Mutations in a nanobody against the PqqA binding protein

The nanobody covers a mixed surface of its target, the PqqA binding protein from Pseudomonadota: a polar strand edge and loop on one side, and helices with greasy and acidic side chains on the other. All the structures and binding effects described here are computed, and none has been measured. Residues are numbered sequentially along each chain, not by an antibody scheme.

Target sequence: MVDSTVVGVAAGSVPRFRRGFRFQWEPVQNGYVLLYPEGMVKLNESAGAILREVDGQRSVQDIISALEQAFPEAGSLADDVNEFLQHAREQHWIELS

Starting nanobody sequence: QVQLQESGGGLVQPGGSLRLSCAASGSISSINTMGWYRQTPGNQRELVATINVLATIDYADSLKGRFTISRENAENTVYLQMNSLKPEDTAIYYCKYDDELRGVDAEPYWGQGTQVTVSS

In silico complex, binder last:
């Protein structure tokens, strides 16, 4: 069980891609991917939309707000984005500062 | 486990309308894509429409303008409004659910299908 008392994705933390990962659109895949030295992760659409907002400068709270503004019909996205970013950190795609 | 309950199919005359619904229950992820595929005998299932929790929609090009997909995220329910129905729309319509929380594609869940028949 991961220790949740530290809260892996705090609202004020700033996600950024870990060294060695490149986030980009891949025309052959018709989607976003994460590239790394040994391979590629083919991202689904929701993951692509969320990770597109990760820039190493905006906080998680700012990213959630941007997504809610960009996708107003989706409603509240805080829990969804937090859960996804926790997963992305566990996969070592991103880190938080 | 995800369970999908489809409804709304049936017999309708050409030019008519039907509204399909699909409710997902069980171990529902907070980030998912739901939608509809259809299948005629002897053919593969083909995309009709999908919509994710961000309300990003994908339609089969040939069906744009006649079919409209929508969803209620709080109920994990997706709807397909089918207007101006033609005999070639006759098919079994399957609901599809994709868990997207992990960022990569997982094995989808499929409903049992609901028959739509368009004939005079």
């Amino acid at each position: 069980m991961v220790d949740s008392t530290v809260v892996g994705v705090a609202a004020g933390s700033v996600p950024r891609f870990r060294r060695g990962f490149r986030f980009q659109w891949e025309p052959v895949q018709n989607g976003y991917v994460l590239l790394y030295p040994e391979g590629m992760v083919k991202l689904n659409e929701s993951a692509g939309a969320i990770l597109r907002e990760v820039d190493g400068q905006r906080s998680v709270q700012d990213i959630i707000s941007a997504l809610e503004q960009a996708f107003p019909e989706a409603g509240s996205l805080a829990d969804d984005v937090n859960e996804f970013l926790q997963h992305a950190r566990e996969q070592h795609w991103i880190e938080l500062s | 486990q995800v369970q999908l309950q489809e409804s709304g199919g049936g017999l309708v005359q050409p030019g008519g309308s039907l509204r399909l619904s699909c409710a997902a229950s069980g171990s529902i992820s907070s980030i998912n894509t739901m939608g509809w595929y259809r299948q005629t005998p002897g053919n593969q299932r083909e995309l009709v429409a999908t919509i994710n929790v961000l309300a990003t929609i994908d339609y089969a090009d040939s069906l744009k303008g006649r079919f409209t997909i929508s969803r209620e995220n709080a109920e994990n329910t997706v709807y397909l409004q089918m207007n101006s129905l033609k005999p070639e729309d006759t098919a079994i319509y399957y609901c599809k659910y994709d868990d997207e929380l992990r960022g990569v594609d997982a094995e989808p869940y499929w409903g049992q299908g609901t028959q739509v028949t368009v004939s005079s």

In the starting model, three binder loops carry most of the contact. In CDR1, Ser30 touches target Asp80 and hydrogen-bonds to Glu83, while Ile31 lies against Asp80 and Phe84. In CDR2, Leu54 sits on target Phe71 and Leu77, and Ala55 on Glu73. In CDR3, Glu100 and Gly103 hydrogen-bond around target Asn44 and Ser46, Leu101 contacts Glu83 and Phe84, and Arg102 meets His87. This is the first working design.

The first mutant carries isoleucine 31 to histidine in CDR1 and asparagine 52 to serine in CDR2. Under these mutations, predicted affinity for the target goes down sharply, and the working design stays as it is. Ile31 rests on target Asp80 and Phe84, while Asn52 only grazes Glu45 and Ser46. The mutant settles into no reliable pose, so its new contacts are unknown. Histidine is more polar than isoleucine, which may suit Phe84 less well.

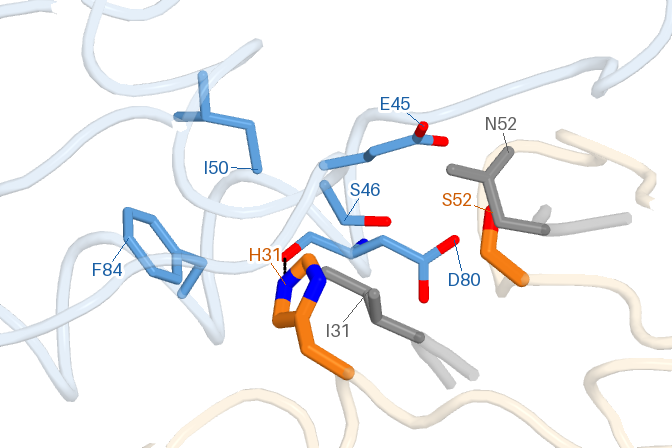
Close-up of isoleucine 31 to histidine and asparagine 52 to serine, with the old side chains gray, the new ones orange and target residues Glu45, Ser46, Ile50, Asp80 and Phe84 blue. Dashes in these pictures mark polar contacts in a single prediction; some don't hold up in repeat predictions, and the text doesn't count them.

The next mutant has two CDR3 mutations, leucine 101 to isoleucine and aspartate 105 to isoleucine. Its predicted binding to the target falls far short of the working design, which is kept. Leu101 packs against target Glu83 and Phe84, and Asp105 makes slight contact with Asn44. The model gives no dependable placement for either isoleucine. Leucine and isoleucine are equally greasy and alike in size, so the contacts do not explain the size of the loss.

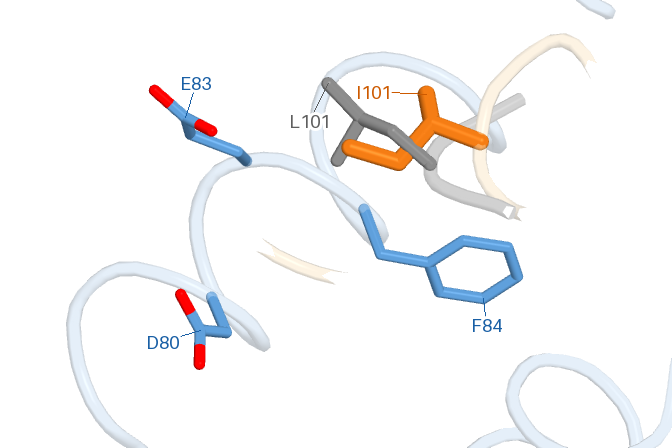
Close-up of leucine 101 to isoleucine, laid onto the earlier design's pose, with target residues Asp80, Glu83 and Phe84.

Another mutant combines serine 30 to threonine in CDR1 with valine 53 to lysine and threonine 56 to glutamate in CDR2. Modeling suggests that this set greatly loosens binding to the target, and none of it is carried forward. Ser30 has its contacts with target Asp80 and Glu83; Val53 lightly touches Ala74, and Thr56 lightly touches Glu45 and Phe71. No trustworthy pose replaces them. One plausible cost is the new negative charge at position 56, close to the target's own Glu45.

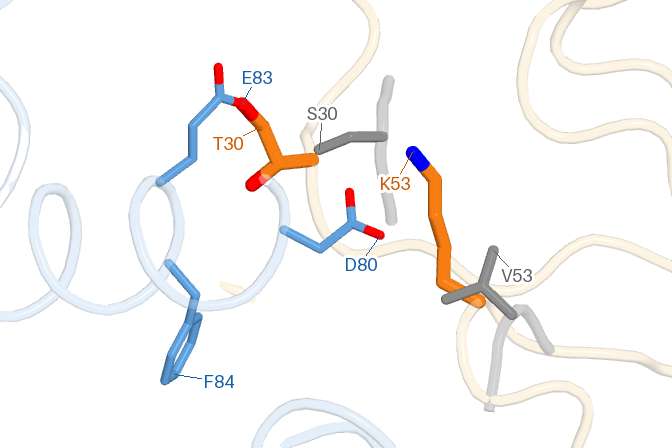
Close-up of serine 30 to threonine and valine 53 to lysine, with target residues Asp80, Glu83 and Phe84.

Serine 30 to tyrosine and leucine 54 to phenylalanine come together in the following mutant. Under this pair, predicted affinity for the target drops steeply, and the working design is unchanged. Ser30 gives up a small side chain that contacts Asp80 and hydrogen-bonds to Glu83; Leu54 gives up one that packs on Phe71 and Leu77. The mutant's own pose is uncertain. Both replacements are larger and aromatic, and the site may lack room for them.

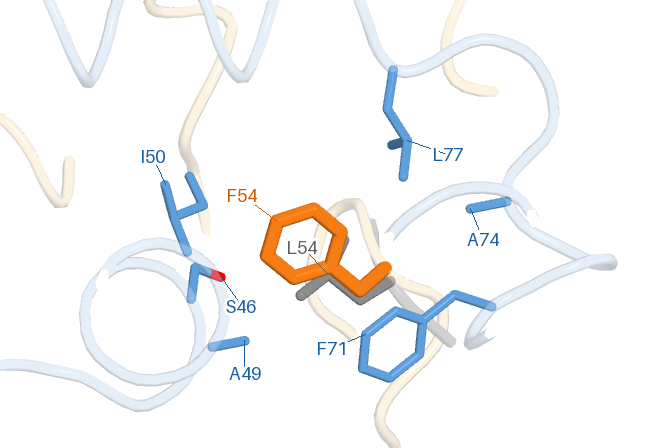
Close-up of leucine 54 to phenylalanine, with target residues Ser46, Ala49, Ile50, Phe71, Ala74 and Leu77.

In CDR3, a further mutant pairs glutamate 100 to isoleucine with glycine 103 to serine. The variant's predicted binding is much weaker than the working design's, so both original residues remain. Glu100 packs on target Asn44 and Ser46, its side chain hydrogen-bonds to Ser46, and its backbone hydrogen-bonds to Asn44. Gly103 also bonds to Asn44 through its backbone. The new arrangement cannot be read with confidence, but isoleucine's side chain has no polar group to replace the bond to Ser46.

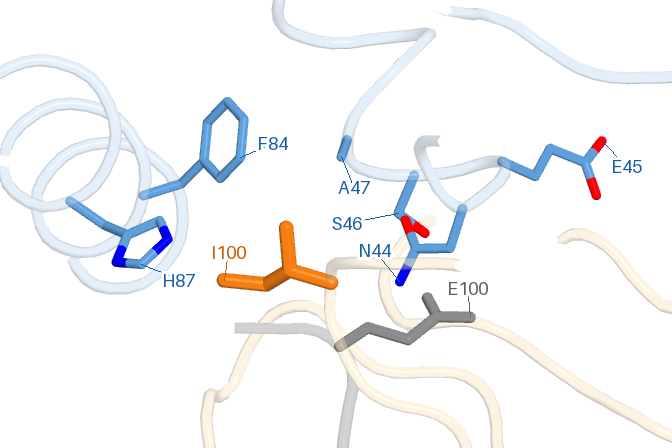
Close-up of glutamate 100 to isoleucine, with target residues Asn44, Glu45, Ser46, Ala47, Phe84 and His87.

Three loops change at once in the next mutant: serine 30 to asparagine, leucine 54 to phenylalanine and glutamate 100 to methionine. The modeling suggests looser binding to the target than in the working design, which is retained. At stake are Ser30's contacts with Asp80 and Glu83, Leu54's with Phe71 and Leu77, and Glu100's with Asn44 and Ser46. None can be followed into a firm new pose. Methionine, like isoleucine, lacks the charge and hydrogen-bonding ability of glutamate, which may contribute.

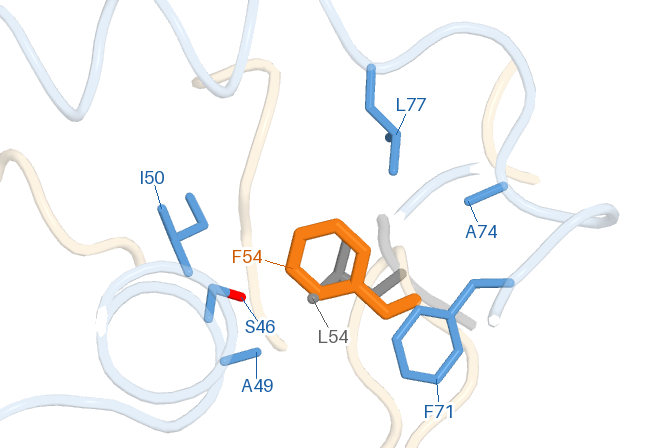
Close-up of leucine 54 to phenylalanine in the mutant that also changes positions 30 and 100, with target residues Ser46, Ala49, Ile50, Phe71, Ala74 and Leu77.

Leucine 54 to isoleucine, leucine 101 to phenylalanine and glycine 103 to isoleucine make up another mutant. Under these mutations, affinity for the target is predicted to go down by a wide margin, and the working design stands. Leu54 covers target Phe71 and Leu77, Leu101 covers Glu83 and Phe84, and Gly103 holds Asn44 by backbone hydrogen bonds. The replacements have no clear modeled position. Isoleucine at 103 puts a bulky side chain where there was none, which may disturb that close backbone contact.

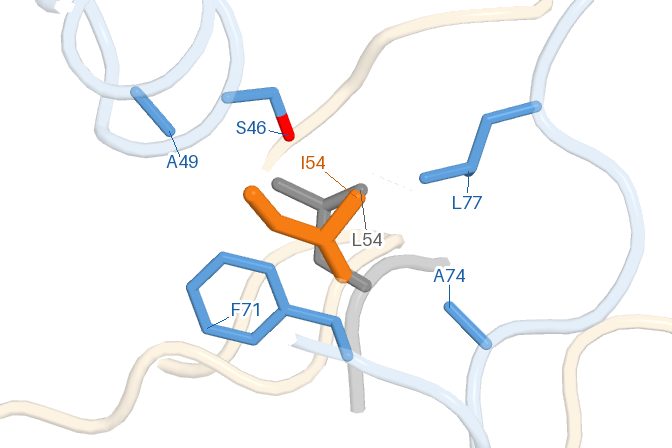
Close-up of leucine 54 to isoleucine, with target residues Ser46, Ala49, Phe71, Ala74 and Leu77.

The next mutant joins serine 30 to aspartate, leucine 54 to phenylalanine and glycine 103 to arginine. It is predicted to bind far less well than the working design, and no mutation is kept. The residues replaced are Ser30, beside target Asp80 and Glu83; Leu54, on Phe71 and Leu77; and Gly103, bonded to Asn44. Again the modeled pose is too unsure to compare. Aspartate 30 would bring a negative charge towards two acidic target residues, a likely source of repulsion.

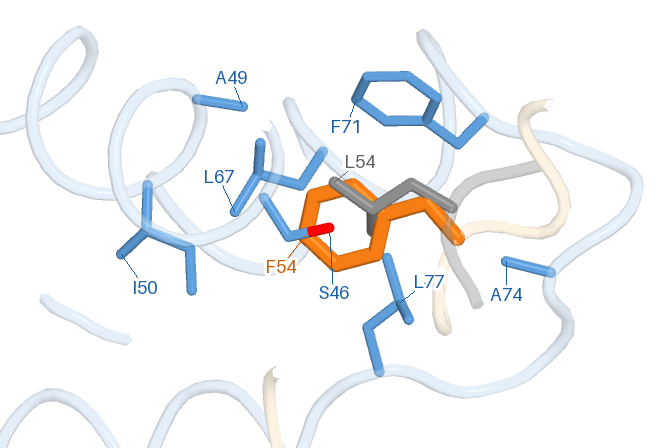
Close-up of leucine 54 to phenylalanine in the mutant that also changes positions 30 and 103, with target residues Ser46, Ala49, Ile50, Leu67, Phe71, Ala74 and Leu77.

Threonine 56 to valine in CDR2 is then combined with glutamate 100 to aspartate in CDR3. The modeled complex suggests that the pair tightens binding to the target by a large margin, and both mutations enter the working design. Where Thr56 only brushed target Glu45 and Phe71, Val56 packs firmly on both. Asp100 still packs on Asn44 and now hydrogen-bonds to both Asn44 and Ser46 through its side chain. Ile31 also moves off Asp80 and gains Ala47 and Ile50. Valine's greasier surface probably suits Phe71, though the two mutations are not separated.

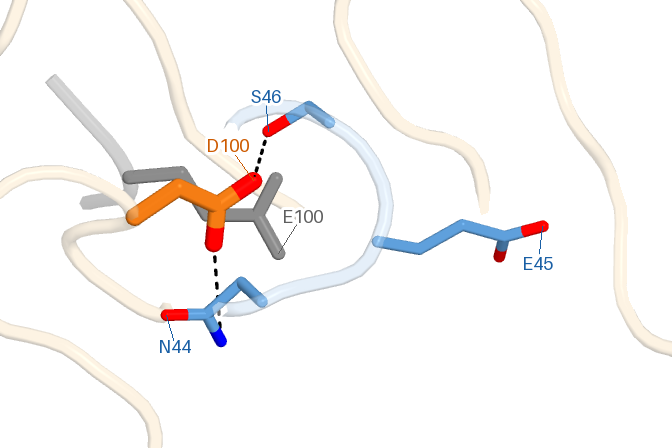
Close-up of glutamate 100 to aspartate, with target residues Asn44, Glu45 and Ser46.

From this new working design, a mutant takes isoleucine 31 to serine and valine 56 to proline. Under them, predicted affinity for the target goes down heavily, and neither is adopted. Ile31 now packs on target Ser46, Ala47, Ile50 and Phe84, and Val56 on Glu45 and Phe71. The mutant offers no settled pose. Serine is small and polar, so it probably cannot replace isoleucine's greasy contact.

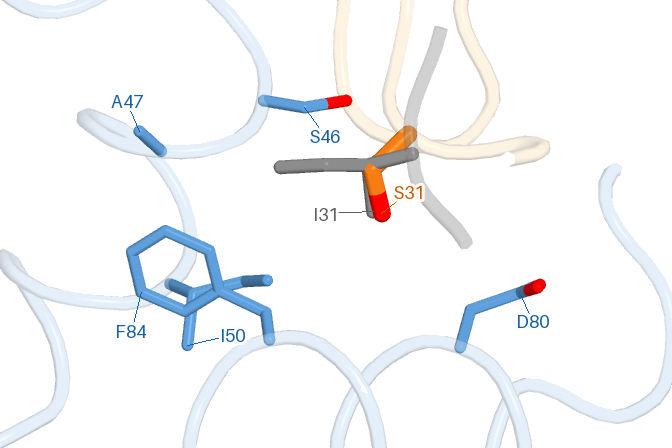
Close-up of isoleucine 31 to serine, with target residues Ser46, Ala47, Ile50, Asp80 and Phe84.

Aspartate 99 to asparagine and valine 104 to tyrosine alter neighboring parts of CDR3. The variant's binding to the target is predicted to be far poorer than that of the working design, which is left alone. Val104 packs on target Lys42 and Asn44 and hydrogen-bonds to both through its backbone; Tyr104 instead packs on Val41 alone. Asn99 loses the faint contact Asp99 had with Asn44. Tyrosine's much greater size may displace this stretch, and new hydrogen bonds from Ser30 to Glu83 and Asn52 to Ser46 do not make up for it.

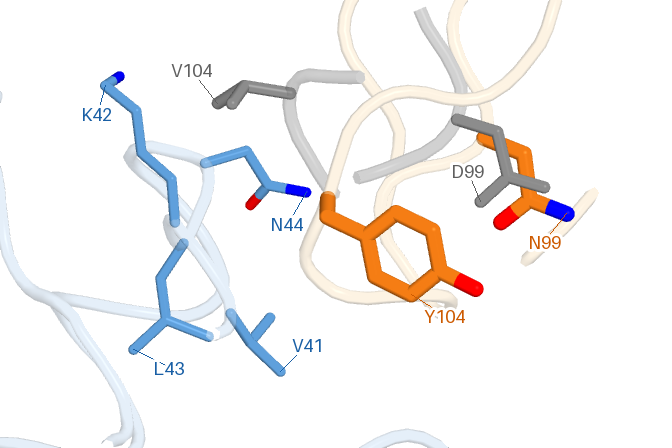
Close-up of valine 104 to tyrosine and aspartate 99 to asparagine, with target residues Val41, Lys42, Leu43 and Asn44.

The next mutant holds isoleucine 31 to valine, glycine 103 to threonine and aspartate 105 to tryptophan. Modeling suggests that the set severely loosens binding to the target, so the working design keeps its own residues. Ile31 has its greasy contacts around Ala47, Ile50 and Phe84, Gly103 a backbone hydrogen bond to Asn44, and Asp105 a salt bridge with Lys42. No replacement contact can be assigned reliably. Tryptophan carries no charge, so it cannot keep the salt bridge.

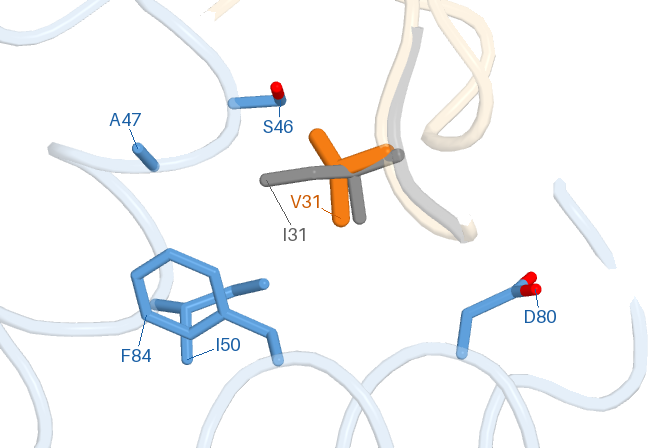
Close-up of isoleucine 31 to valine, laid onto the earlier design's pose, with target residues Ser46, Ala47, Ile50, Asp80 and Phe84.

Valine 53 to leucine, leucine 54 to asparagine and aspartate 100 to arginine are tried together next. Under this combination, affinity for the target is predicted to go down greatly, and nothing is carried over. Val53 contributes little, but Leu54 packs on target Ser46, Phe71 and Leu77, and Asp100 hydrogen-bonds to Asn44 and Ser46. The mutant's contacts remain unresolved. Arginine is larger than aspartate and opposite in charge, a poor match for the same small polar site.

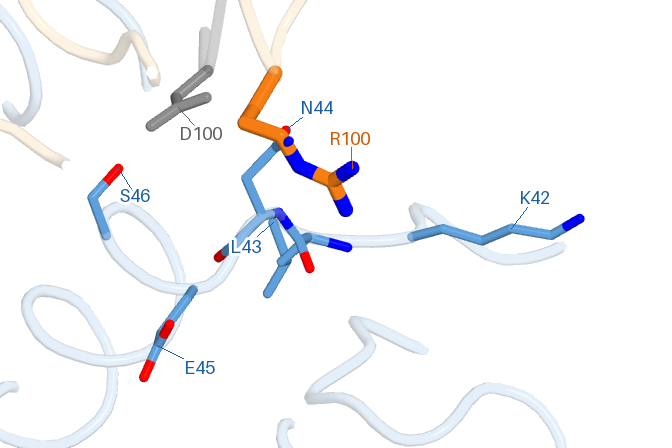
Close-up of aspartate 100 to arginine, laid onto the earlier design's pose, with target residues Lys42, Leu43, Asn44, Glu45 and Ser46.

Another CDR3 mutant contains aspartate 98 to threonine, aspartate 100 to glutamate and valine 104 to proline. Its predicted binding to the target outperforms the working design, and all three mutations are carried forward. Thr98 gains a marginal touch on Asn44. Glu100 packs on Asn44 and Ser46 and hydrogen-bonds to Ser46, but no longer to Asn44. Pro104 packs on Lys42, Leu43 and Asn44, without the backbone hydrogen bonds of Val104. The broader packing at 104 may help, but the three effects cannot be told apart.

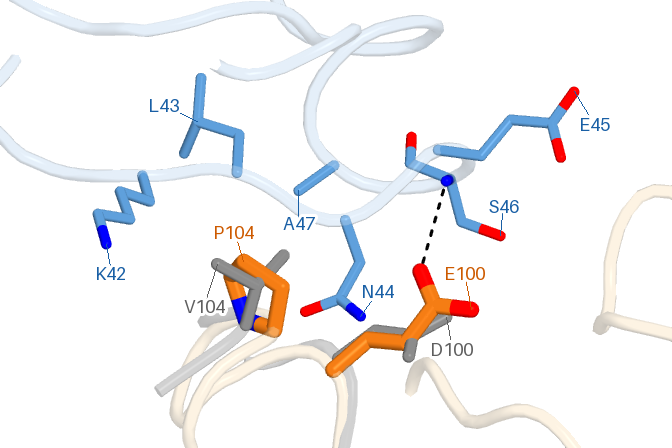
Close-up of aspartate 100 to glutamate and valine 104 to proline, with target residues Lys42, Leu43, Asn44, Glu45, Ser46 and Ala47.

Valine 56 to leucine is now joined by glutamate 100 to aspartate, which restores the shorter acid. The modeled complex suggests that the pair tightens binding to the target, and both become part of the working design. Leu56 packs on the same Glu45 and Phe71 as Val56. Asp100 again hydrogen-bonds to both Asn44 and Ser46, and Gly103 regains a backbone hydrogen bond to Asn44. Leucine's larger greasy side chain may cover Phe71 better, but the shares of the two mutations are unknown.

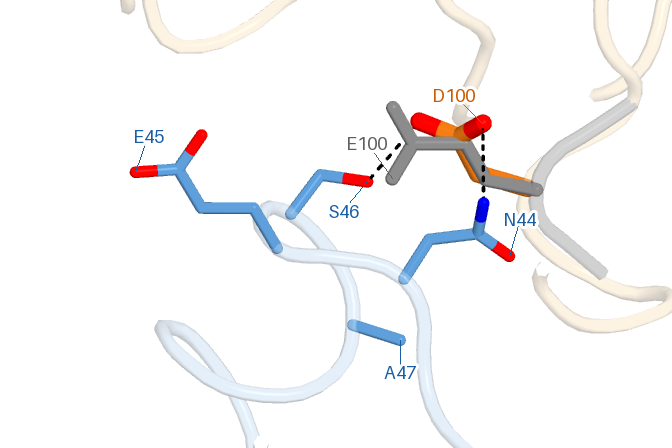
Close-up of glutamate 100 to aspartate, with target residues Asn44, Glu45, Ser46 and Ala47.

A mutant of this design has leucine 54 to asparagine and aspartate 99 to histidine. Under these mutations, predicted affinity for the target goes down strongly, and the working design is untouched. Leu54 sits on target Ser46, Phe71 and Leu77, whereas Asp99 hardly reaches Asn44. Neither new residue has a dependable position. Asparagine is polar, and probably a weak partner for Phe71 and Leu77.

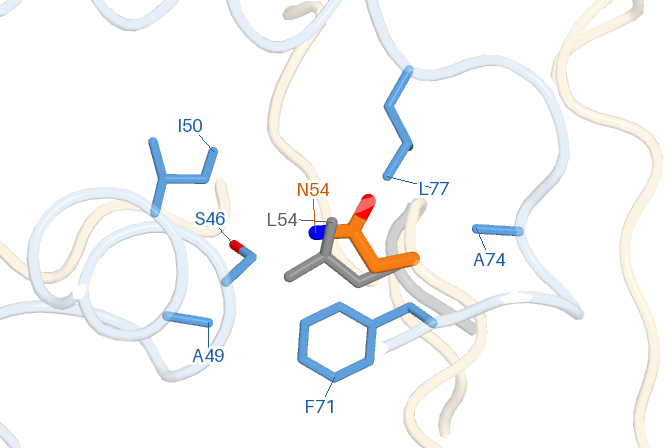
Close-up of leucine 54 to asparagine, laid onto the earlier design's pose, with target residues Ser46, Ala49, Ile50, Phe71, Ala74 and Leu77.

Isoleucine 31 to leucine and aspartate 100 to glutamate form the next mutant. The variant's predicted binding underperforms the working design, and neither mutation is kept. Leu31 holds target Ser46, Ala47 and Phe84 and even adds Ile50. Glu100 still packs on Asn44 but hydrogen-bonds only to Ser46, and Asn52 loses its packing on Ser46. The lost bond to Asn44 may matter, although the contacts do not settle which mutation is to blame.

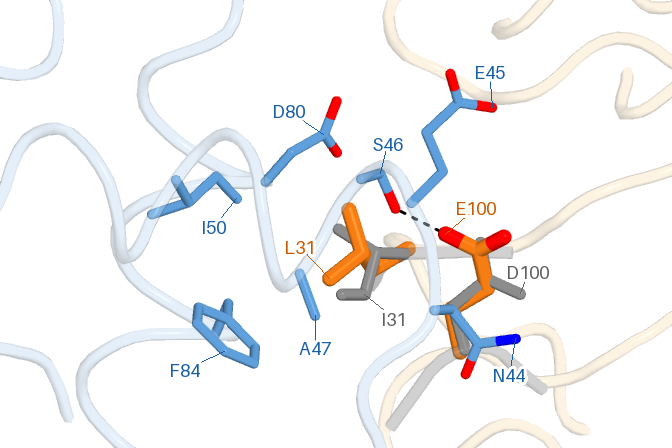
Close-up of isoleucine 31 to leucine and aspartate 100 to glutamate, with target residues Asn44, Glu45, Ser46, Ala47, Ile50, Asp80 and Phe84.

The best design overall is therefore the one that holds threonine 56 to leucine, aspartate 98 to threonine, glutamate 100 to aspartate and valine 104 to proline. It is predicted to bind far better than the starting nanobody, with a confidently modeled interface.

Best design sequence: QVQLQESGGGLVQPGGSLRLSCAASGSISSINTMGWYRQTPGNQRELVATINVLALIDYADSLKGRFTISRENAENTVYLQMNSLKPEDTAIYYCKYTDDLRGPDAEPYWGQGTQVTVSS

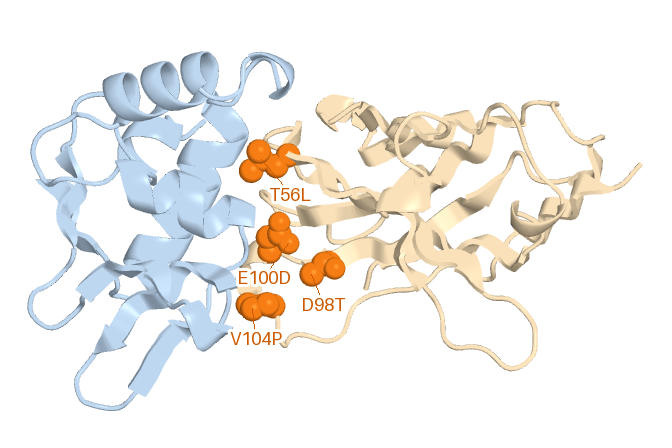
The whole final complex, with the target pale blue, the binder pale orange and the side chains that differ from the start shown as orange spheres.

For this target, the predictions favor a greasy patch in CDR1 and CDR2 beside a polar, acidic CDR3. Ile31 serves the area around Ala47 and Phe84, and Leu54 the area around Phe71 and Leu77; every replacement tried at either position sits in a weaker mutant, always with other mutations. Position 56 favors valine or leucine against Phe71, while glutamate and proline appear only in losing sets.

In CDR3, position 100 favors an acid that can hydrogen-bond to Ser46. Aspartate, which also reaches Asn44, looks preferable to glutamate, though glutamate also appears in one improved mutant. Gly103 is best left without a side chain, Asp105 is best kept for its salt bridge with Lys42, and proline at 104 looks favorable where tyrosine does not. Leu101, which ends up on Phe84 and His87, also has no successful substitute. The predictions advise against extra negative charge near Asp80, Glu83 and Glu45, and against bulk at positions 54 and 103. Since no mutation was tested alone, each of these preferences remains provisional.